The starting design was a 71-residue minibinder modelled against a CIA30 family protein. All structures and effects on binding described here were computed from predicted complexes, and none was measured.

Target sequence: MCLNDEIIIFDKDNNTQNWYVVNDTVMGGISTSAVKINDKGNLIFSGKVSTENNGGFSMTRMPIAIGLNKQHSKIVLKVKGDGKQYQLRLKSNESQRYSYVQAFRTNTQEQEITLPLTGFYPTFRGRKLNFGNFSDNQIEEVAILIGNKKDEDFSLEIIKIAIQ

Starting binder sequence: QNGREMRLTREELREILQKHLPEPGPVNAEMFHDIVSGVPGIRFDKKNREFVLTRSQLRKAIEYTKTEPDV

In silico complex, binder last:
Amino acid sequence: MCLNDEIIIFDKDNNTQNWYVVNDTVMGGISTSAVKINDKGNLIFSGKVSTENNGGFSMTRMPIAIGLNKQHSKIVLKVKGDGKQYQLRLKSNESQRYSYVQAFRTNTQEQEITLPLTGFYPTFRGRKLNFGNFSDNQIEEVAILIGNKKDEDFSLEIIKIAIQ
Amino acid sequence: QNGREMRLTREELREILQKHLPEPGPVNAEMFHDIVSGVPGIRFDKKNREFVLTRSQLRKAIEYTKTEPDV
């Protein structure tokens, strides 16, 4: 069995890259969030989303530089969540204005979630664009967003992000 | 005399941008962030919770509201 094609984006052994937070508070909203690495080496993305002042999202982003081949077909997430829905977002090019998006729902236990690369649809300003899903051979940004159009506290533990 | 700055709350700025959407609907949080961050020089005064911008920057934000990404 050849496993040489798995690409680790994040795990406890590959957790020194900078995730940074984008909140609507910088733009006059009141949502707050933070990221940190816990004592297991996992990423904790947590905070408060408020829809006050037409706010309503928190996001964490990590710039990356990953080349894909034809054997790569899916993203595998290992997470422990809070029962809420999140989005995984990809950019093929760091400068592009739109993101490729796939939603996933969490539960309160550790779970493994598989997201086919071909299921990532292009989104701009919260709306789906009229062209094809992800088919590029590179990824230059990964992001996780919560924005469920309601006030909520959230906490998501990210144990592993990989491309298989 | 040098470019005069105006002050708008988030809701005031959102309402202006909403009038210029290419399709009817509210300016959601992602859209607001994209538009405002797309115009260099618009500032947010955290103490007074107001955006500080010139008329030229407001014009640019209105025009940016109408743009679509290249594919």

The binder's second helix lay across the site, with A29, F32 and H33 against a largely nonpolar patch formed by target V22, M27, G55 and F57. On the same helix, E30 formed a salt bridge with target R89, and D34 with target R97 and R125. Binder R10, on the first helix, hydrogen-bonded to the backbone of target M27, N53 and N54. The third helix and C-terminal tail ran along the target loops bearing R97, Y98, F124, R125, R127 and F131. All mutations below were in the binder.

## Design 1

The mutation G to R at position 38 replaced a second-helix glycine that had no steady target contact. It seemed to hurt predicted binding greatly. The binder could no longer be placed with confidence, possibly because a long, positive side chain was poorly accommodated near target R97 and R125.

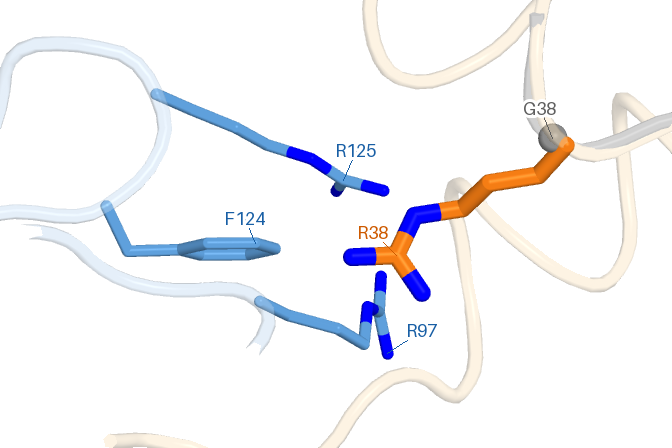
G to R at position 38, overlaid on the earlier pose near target R97, F124 and R125, with the old side chain gray, the new one orange and target residues blue. Here and below, any dashes link polar atoms that lie close in one sampled model; the discussion ignores those that don't recur across predictions.

## Design 2

T to I at position 67 altered a tail residue that hydrogen-bonded to target R97. The mutation severely compromised predicted affinity, and no reliable pose emerged. Isoleucine retains threonine's branching but lacks its hydroxyl, suggesting that a polar partner for target R97 mattered here.

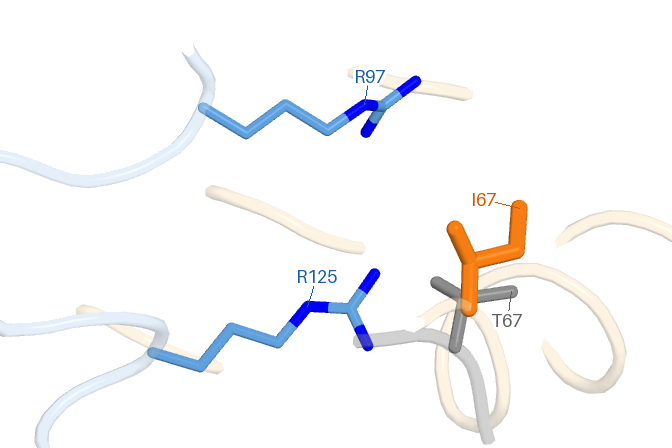
T to I at position 67, with target R97 and R125.

## Design 3

This design combined N to M at position 28 with E to F at position 68. Both lay in loops, where N28 had hydrogen-bonded to the backbone of target R125 and E68 had paired with target R127. The predicted affinity trailed that of the working design, still the starting sequence, and the binding mode was uncertain. Exchanging polar partners for hydrophobic groups beside arginines was a plausible cause, although neither mutation was isolated.

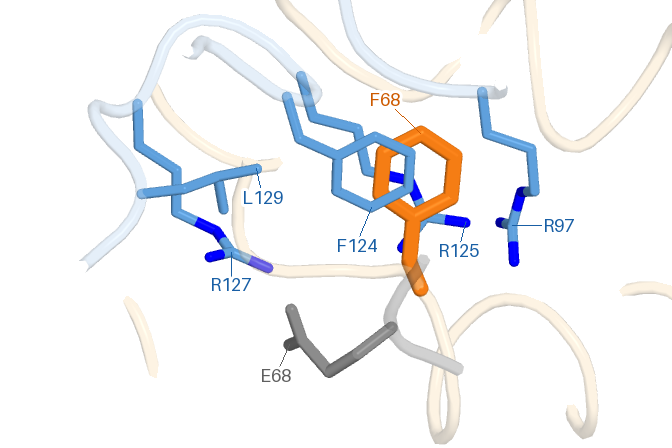
E to F at position 68, overlaid on the earlier pose near target R97, R125 and R127.

## Design 4

The mutations were I to D at position 35, F to S at position 44 and T to Y at position 67. I35 had rested against target R125, the strand residue F44 had covered target G28, and T67 had bonded to target R97. The computed verdict on binding was strongly unfavorable. No dependable complex was obtained, so lost packing and crowding by the tyrosine remained possible explanations that could not be separated.

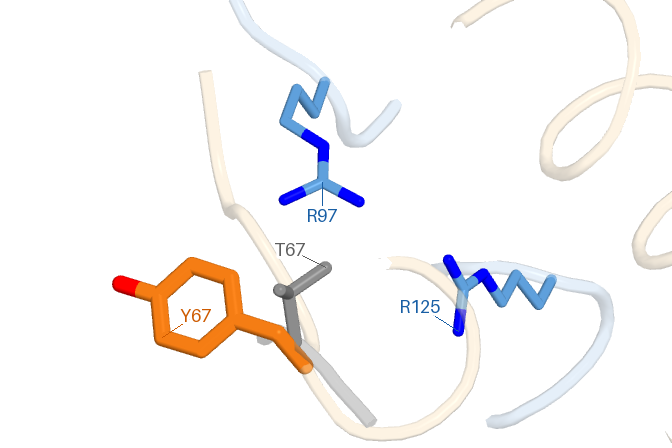
T to Y at position 67, overlaid on the earlier pose near target R97 and R125.

## Design 5

F to Y at position 32 and H to M at position 33 accompanied R to D at position 49. F32 had touched target M27, H33 had packed against target V22, M27 and F57, and R49, on the third strand, had bonded to the backbone of target G28. Put simply, this binder was predicted to stick less tightly. Its placement was unresolved; disturbed packing on the nonpolar patch or the charge reversal could have contributed.

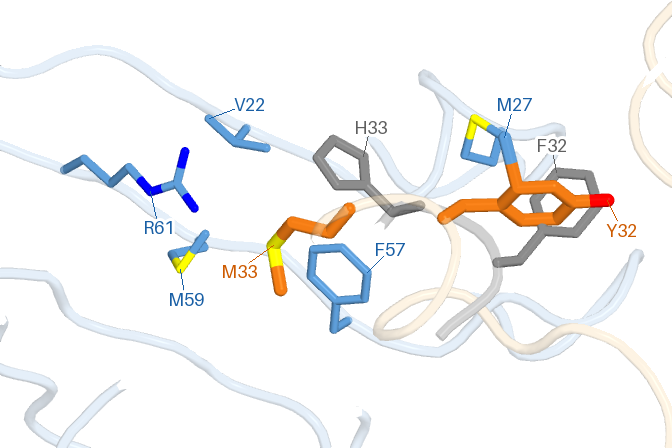
H to M at position 33 and F to Y at position 32, with target V22, M27 and F57.

## Design 6

G to R at position 38 was paired with T to Q at position 67. The glycine had lacked a steady contact, whereas the threonine had bonded to target R97. The pair appeared to harm modelled binding severely and left no trustworthy pose. Since R38 alone had done likewise, the arginine could account for the loss without implicating glutamine.

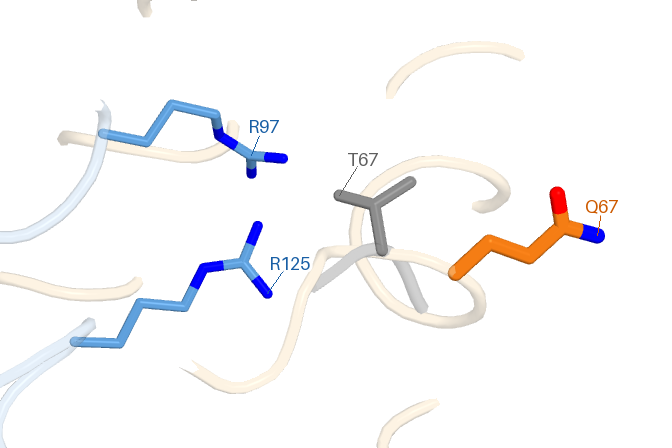
T to Q at position 67, overlaid on the earlier pose near target R97 and R125.

## Design 7

This design introduced Y to V at position 64, E to G at position 68 and D to H at position 70. Y64, on the third helix, had packed against and hydrogen-bonded to target R97, with its backbone bonded to target R125. E68 had paired with target R127, and D70 had only grazed target Y98. The mutations boosted predicted affinity, and this became the working design.

V64 kept the backbone bond, the G68 backbone bonded to target R97, and H70 packed against target Y98 and F131, while binder V71 lost its contact with the latter. Binder P26 and M31 also gained contacts with target R127, and P69 with target L129. A more flexible tail presenting a ring to the target's aromatic residues may have fitted better, but no single mutation could be credited.

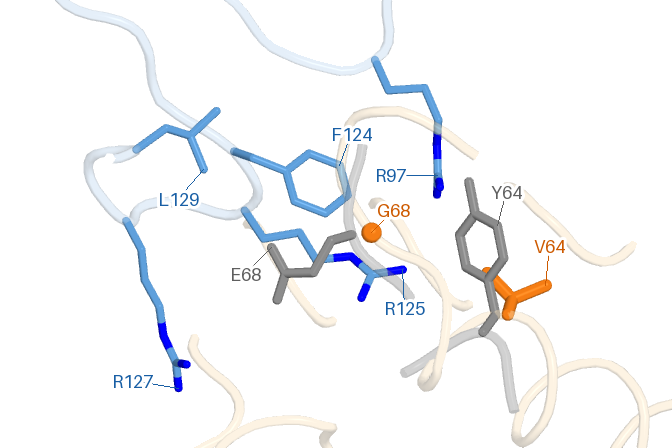
Y to V at position 64 and E to G at position 68, with target R97, R125 and R127.

## Design 8

The mutations were E to K at position 15, T to Q at position 67 and H to G at position 70. E15, on the first helix, had no persistent contact; T67 had bonded to target R97 and, through its backbone, target R125; H70 had lain against target Y98 and F131. The expected affinity roughly equalled that of the working design, which was retained.

K15 remained uninvolved, and Q67 bonded to and packed against target R97, consistent with a preference for a polar group there. G70 made no steady contact, but binder V71 returned to target F131, perhaps compensating.

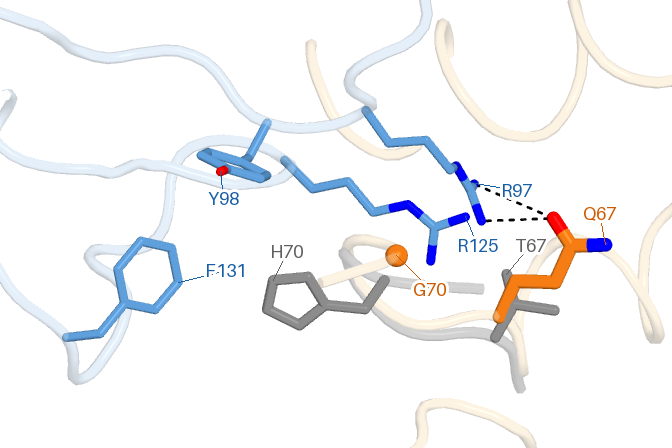
T to Q at position 67 and H to G at position 70, with target R97, Y98, R125 and F131.

## Design 9

L to F at position 21 was combined with E to Y at position 30 and D to H at position 34. The loop residue L21 had scarcely reached target R127. E30 had paired with target R89 and packed against target F57, R125 and G126, while D34 had bridged target R97 and R125. For this set, the binding prediction was strongly unfavorable, with no well-defined pose. Removing both carboxylates from an arginine-rich site was the likeliest explanation.

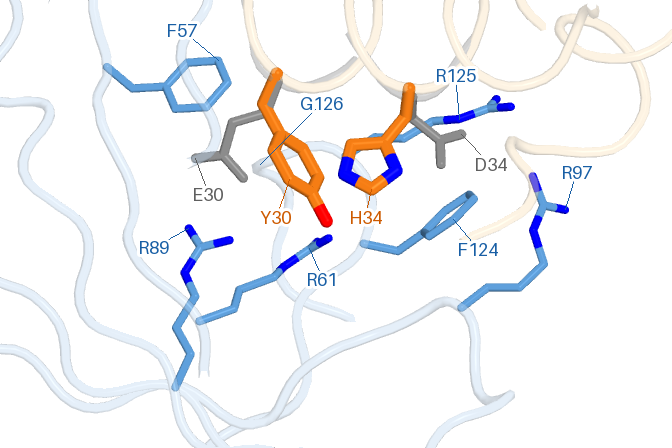
E to Y at position 30 and D to H at position 34, overlaid on the earlier pose near target F57, R89, R97 and R125.

## Design 10

N to D at position 28 and A to L at position 29 changed the entry to the second helix. N28 had bonded to the backbone of target R125, and A29 had sat against target G55 and F57. In short, the binder was expected to hold far less tightly.

D28 barely reached target R125. L29 added contacts with target M27 and G56, but packing was lost between E30 and target F57, M31 and target R127, and V36 and target M27. Leucine may have wedged the helix away, and aspartate lacks the amide with which asparagine can donate a hydrogen bond.

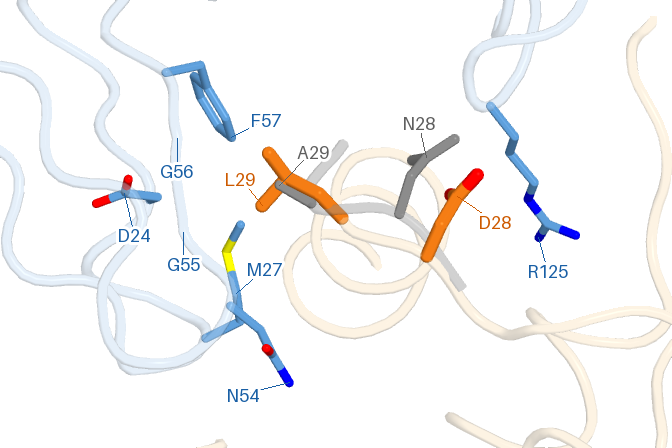
A to L at position 29 and N to D at position 28, with target M27, G55, G56, F57 and R125.

## Design 11

V to Y at position 64 restored the original tyrosine alongside P to L at position 69. The V64 backbone had bonded to target R125, and P69 had nestled among target Y98, F124 and L129. These mutations seemed to weaken predicted binding greatly, and the new contacts could not be assigned reliably. Proline's rigid ring may have shaped the tail for that patch, though the tyrosine could have shared responsibility.

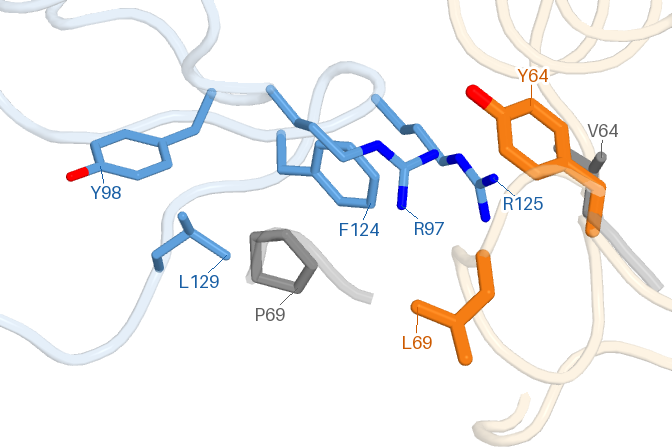
P to L at position 69 and V to Y at position 64, overlaid on the earlier pose near target R97, Y98, F124 and L129.

## Design 12

F to Y at position 44 added a hydroxyl to the second-strand ring resting on target G28. The mutation raised predicted affinity and was carried into the working design. Y44 still covered target G28 and formed no new hydrogen bond to the target, while binder P26 lost its backbone bond to target R127. The contacts did not explain the gain.

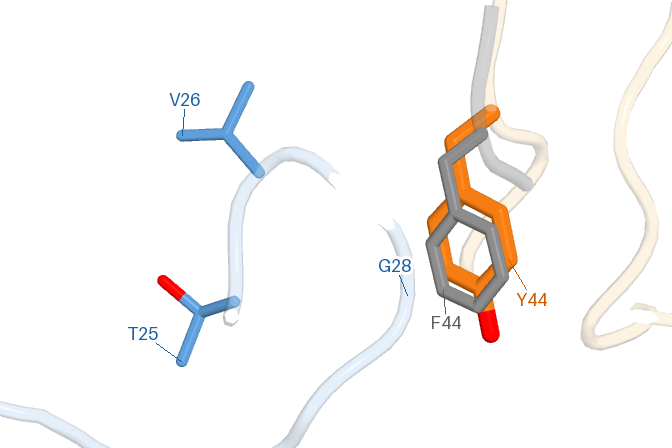
F to Y at position 44, with target T25, V26 and G28.

## Design 13

H to Y at position 33 enlarged the ring lying against target V22, M27 and F57. The computed affinity fell short of the working design's. Y33 kept its contacts with target V22 and F57 but exchanged target M27 for V26; binder R10 and E30 gained packing against target N54 and G126, respectively. The smaller histidine probably fitted better beside target M27.

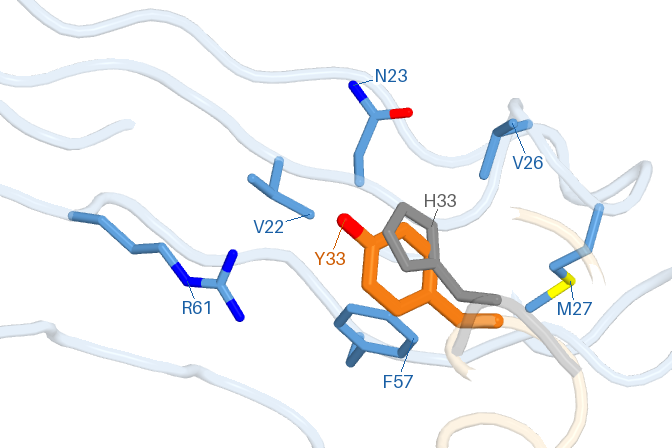
H to Y at position 33, with target V22, V26, M27 and F57.

## Design 14

This design carried T to G at position 65 and V to Q at position 71. T65, on the third helix, had bonded through its backbone to target R125, and the terminal V71 had only brushed target R97. The predicted effect on binding was favorable, and both mutations entered the working design.

G65 preserved the backbone bond, and Q71 remained marginal. Binder R10 and E11 gained hydrogen bonds to target N54, while M31 lost packing against target R127 and I35 against target R125. The binder may have settled toward the loop bearing target N54, although the mutations' separate roles were unknown.

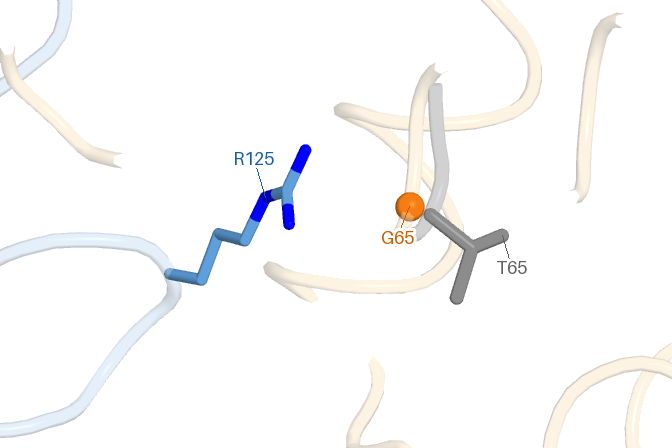
T to G at position 65, with target R125.

## Design 15

Q to W at position 71 placed a large aromatic group at the terminus, where glutamine had just skimmed target R97. Simply stated, the binder was predicted to grip the target less tightly. W71 was equally peripheral, and no contact change accounted for the decline.

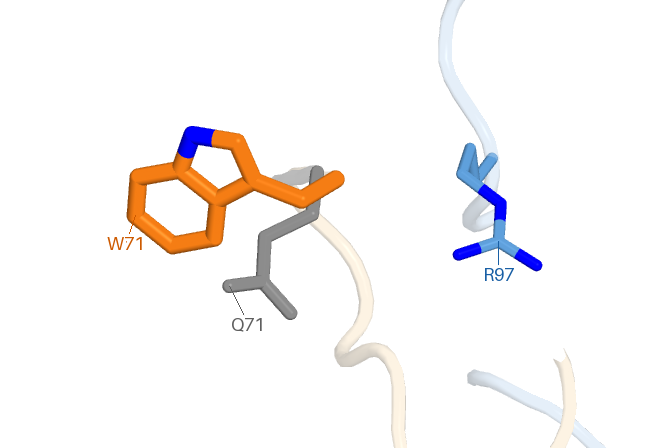
Q to W at position 71, with target R97.

## Design 16

Y to F at position 44 removed the hydroxyl from the ring covering target G28. This seemed to matter little for predicted binding, and the working design kept tyrosine. F44 made the same contact, suggesting that either ring served and that tyrosine's earlier advantage was uncertain or depended on the surrounding sequence.

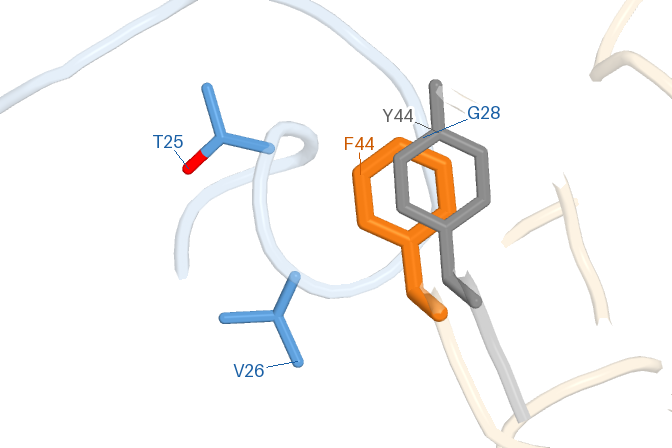
Y to F at position 44, with target T25, V26 and G28.

## Design 17

The mutations were E to Q at position 23, P to W at position 26 and D to W at position 34. In the working design, the loop residue E23 had paired with target R127, the P26 backbone had again bonded to that arginine, and D34 had bridged target R97 and R125. The combination sharply reduced modelled affinity, and no credible pose was found. Lost charge pairing and added bulk were both plausible causes; as in design 9, the loss of D34 was not isolated.

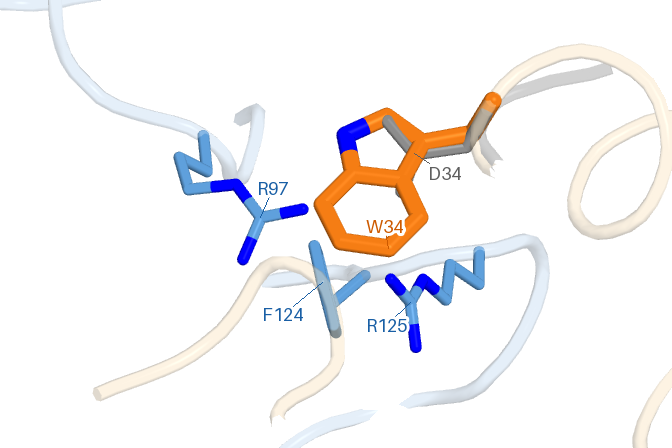
D to W at position 34, overlaid on the earlier pose near target R97, F124 and R125.

## Design 18

V to Y at position 64 and G to E at position 68 restored two starting residues. V64 and G68 had made backbone hydrogen bonds to target R125 and R97, respectively. The resulting predicted affinity lagged behind that of the working design, which was kept.

Both backbone bonds persisted and Y64 regained its contacts with target R97, but E68 did not recover its salt bridge. Hydrogen bonds from binder R10 to target N54 and from the T67 backbone to target R125 disappeared. The larger side chains may have compromised the seating of the rest of the binder.

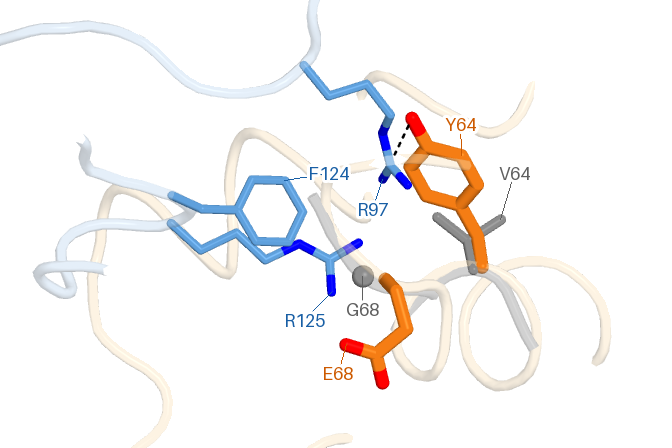
V to Y at position 64 and G to E at position 68, with target R97, F124 and R125.

## Final design and target preferences

Design 14 was the best overall and was predicted to bind far better than the start. It carried F to Y at position 44, Y to V at position 64, T to G at position 65, E to G at position 68, D to H at position 70 and V to Q at position 71.

Final binder sequence: QNGREMRLTREELREILQKHLPEPGPVNAEMFHDIVSGVPGIRYDKKNREFVLTRSQLRKAIEVGKTGPHQ

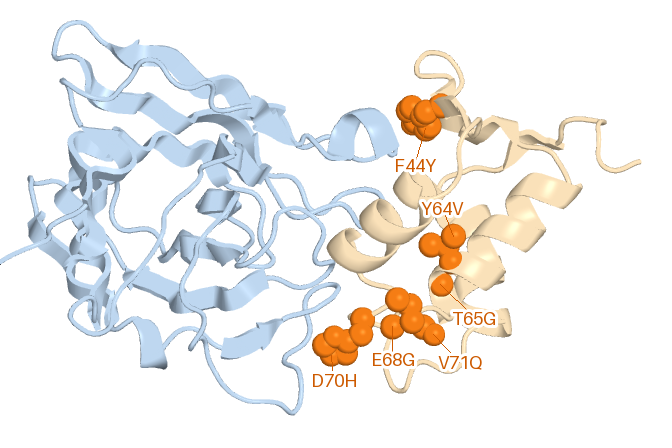
The whole final complex, with the target pale blue, the binder pale orange and side chains differing from the start shown as orange spheres.

The predictions favored an unchanged second helix, with acidic E30 and D34 facing target R89, R97 and R125, a small A29 against target G55 and F57, and H33 against target V22, M27 and F57. Around it, they favored hydrogen-bond donors at binder positions 10 and 28, an aromatic ring at 44, and threonine or possibly glutamine at 67 to engage target R97. Toward the C terminus, they favored compact residues at 64, 65 and 68 that bound through the backbone, followed by P69 and H70 on the target's aromatic patch, although H70 appeared replaceable. Most of these preferences rested on combined mutations, and that for R10 on contacts alone.

The predictions disfavored arginine at 38, isoleucine at 67, tyrosine at 33 and tryptophan at 71, as well as combinations that removed the central acids, enlarged A29 or replaced P69. Added local contacts were no advantage where they came at the cost of contacts elsewhere in the interface.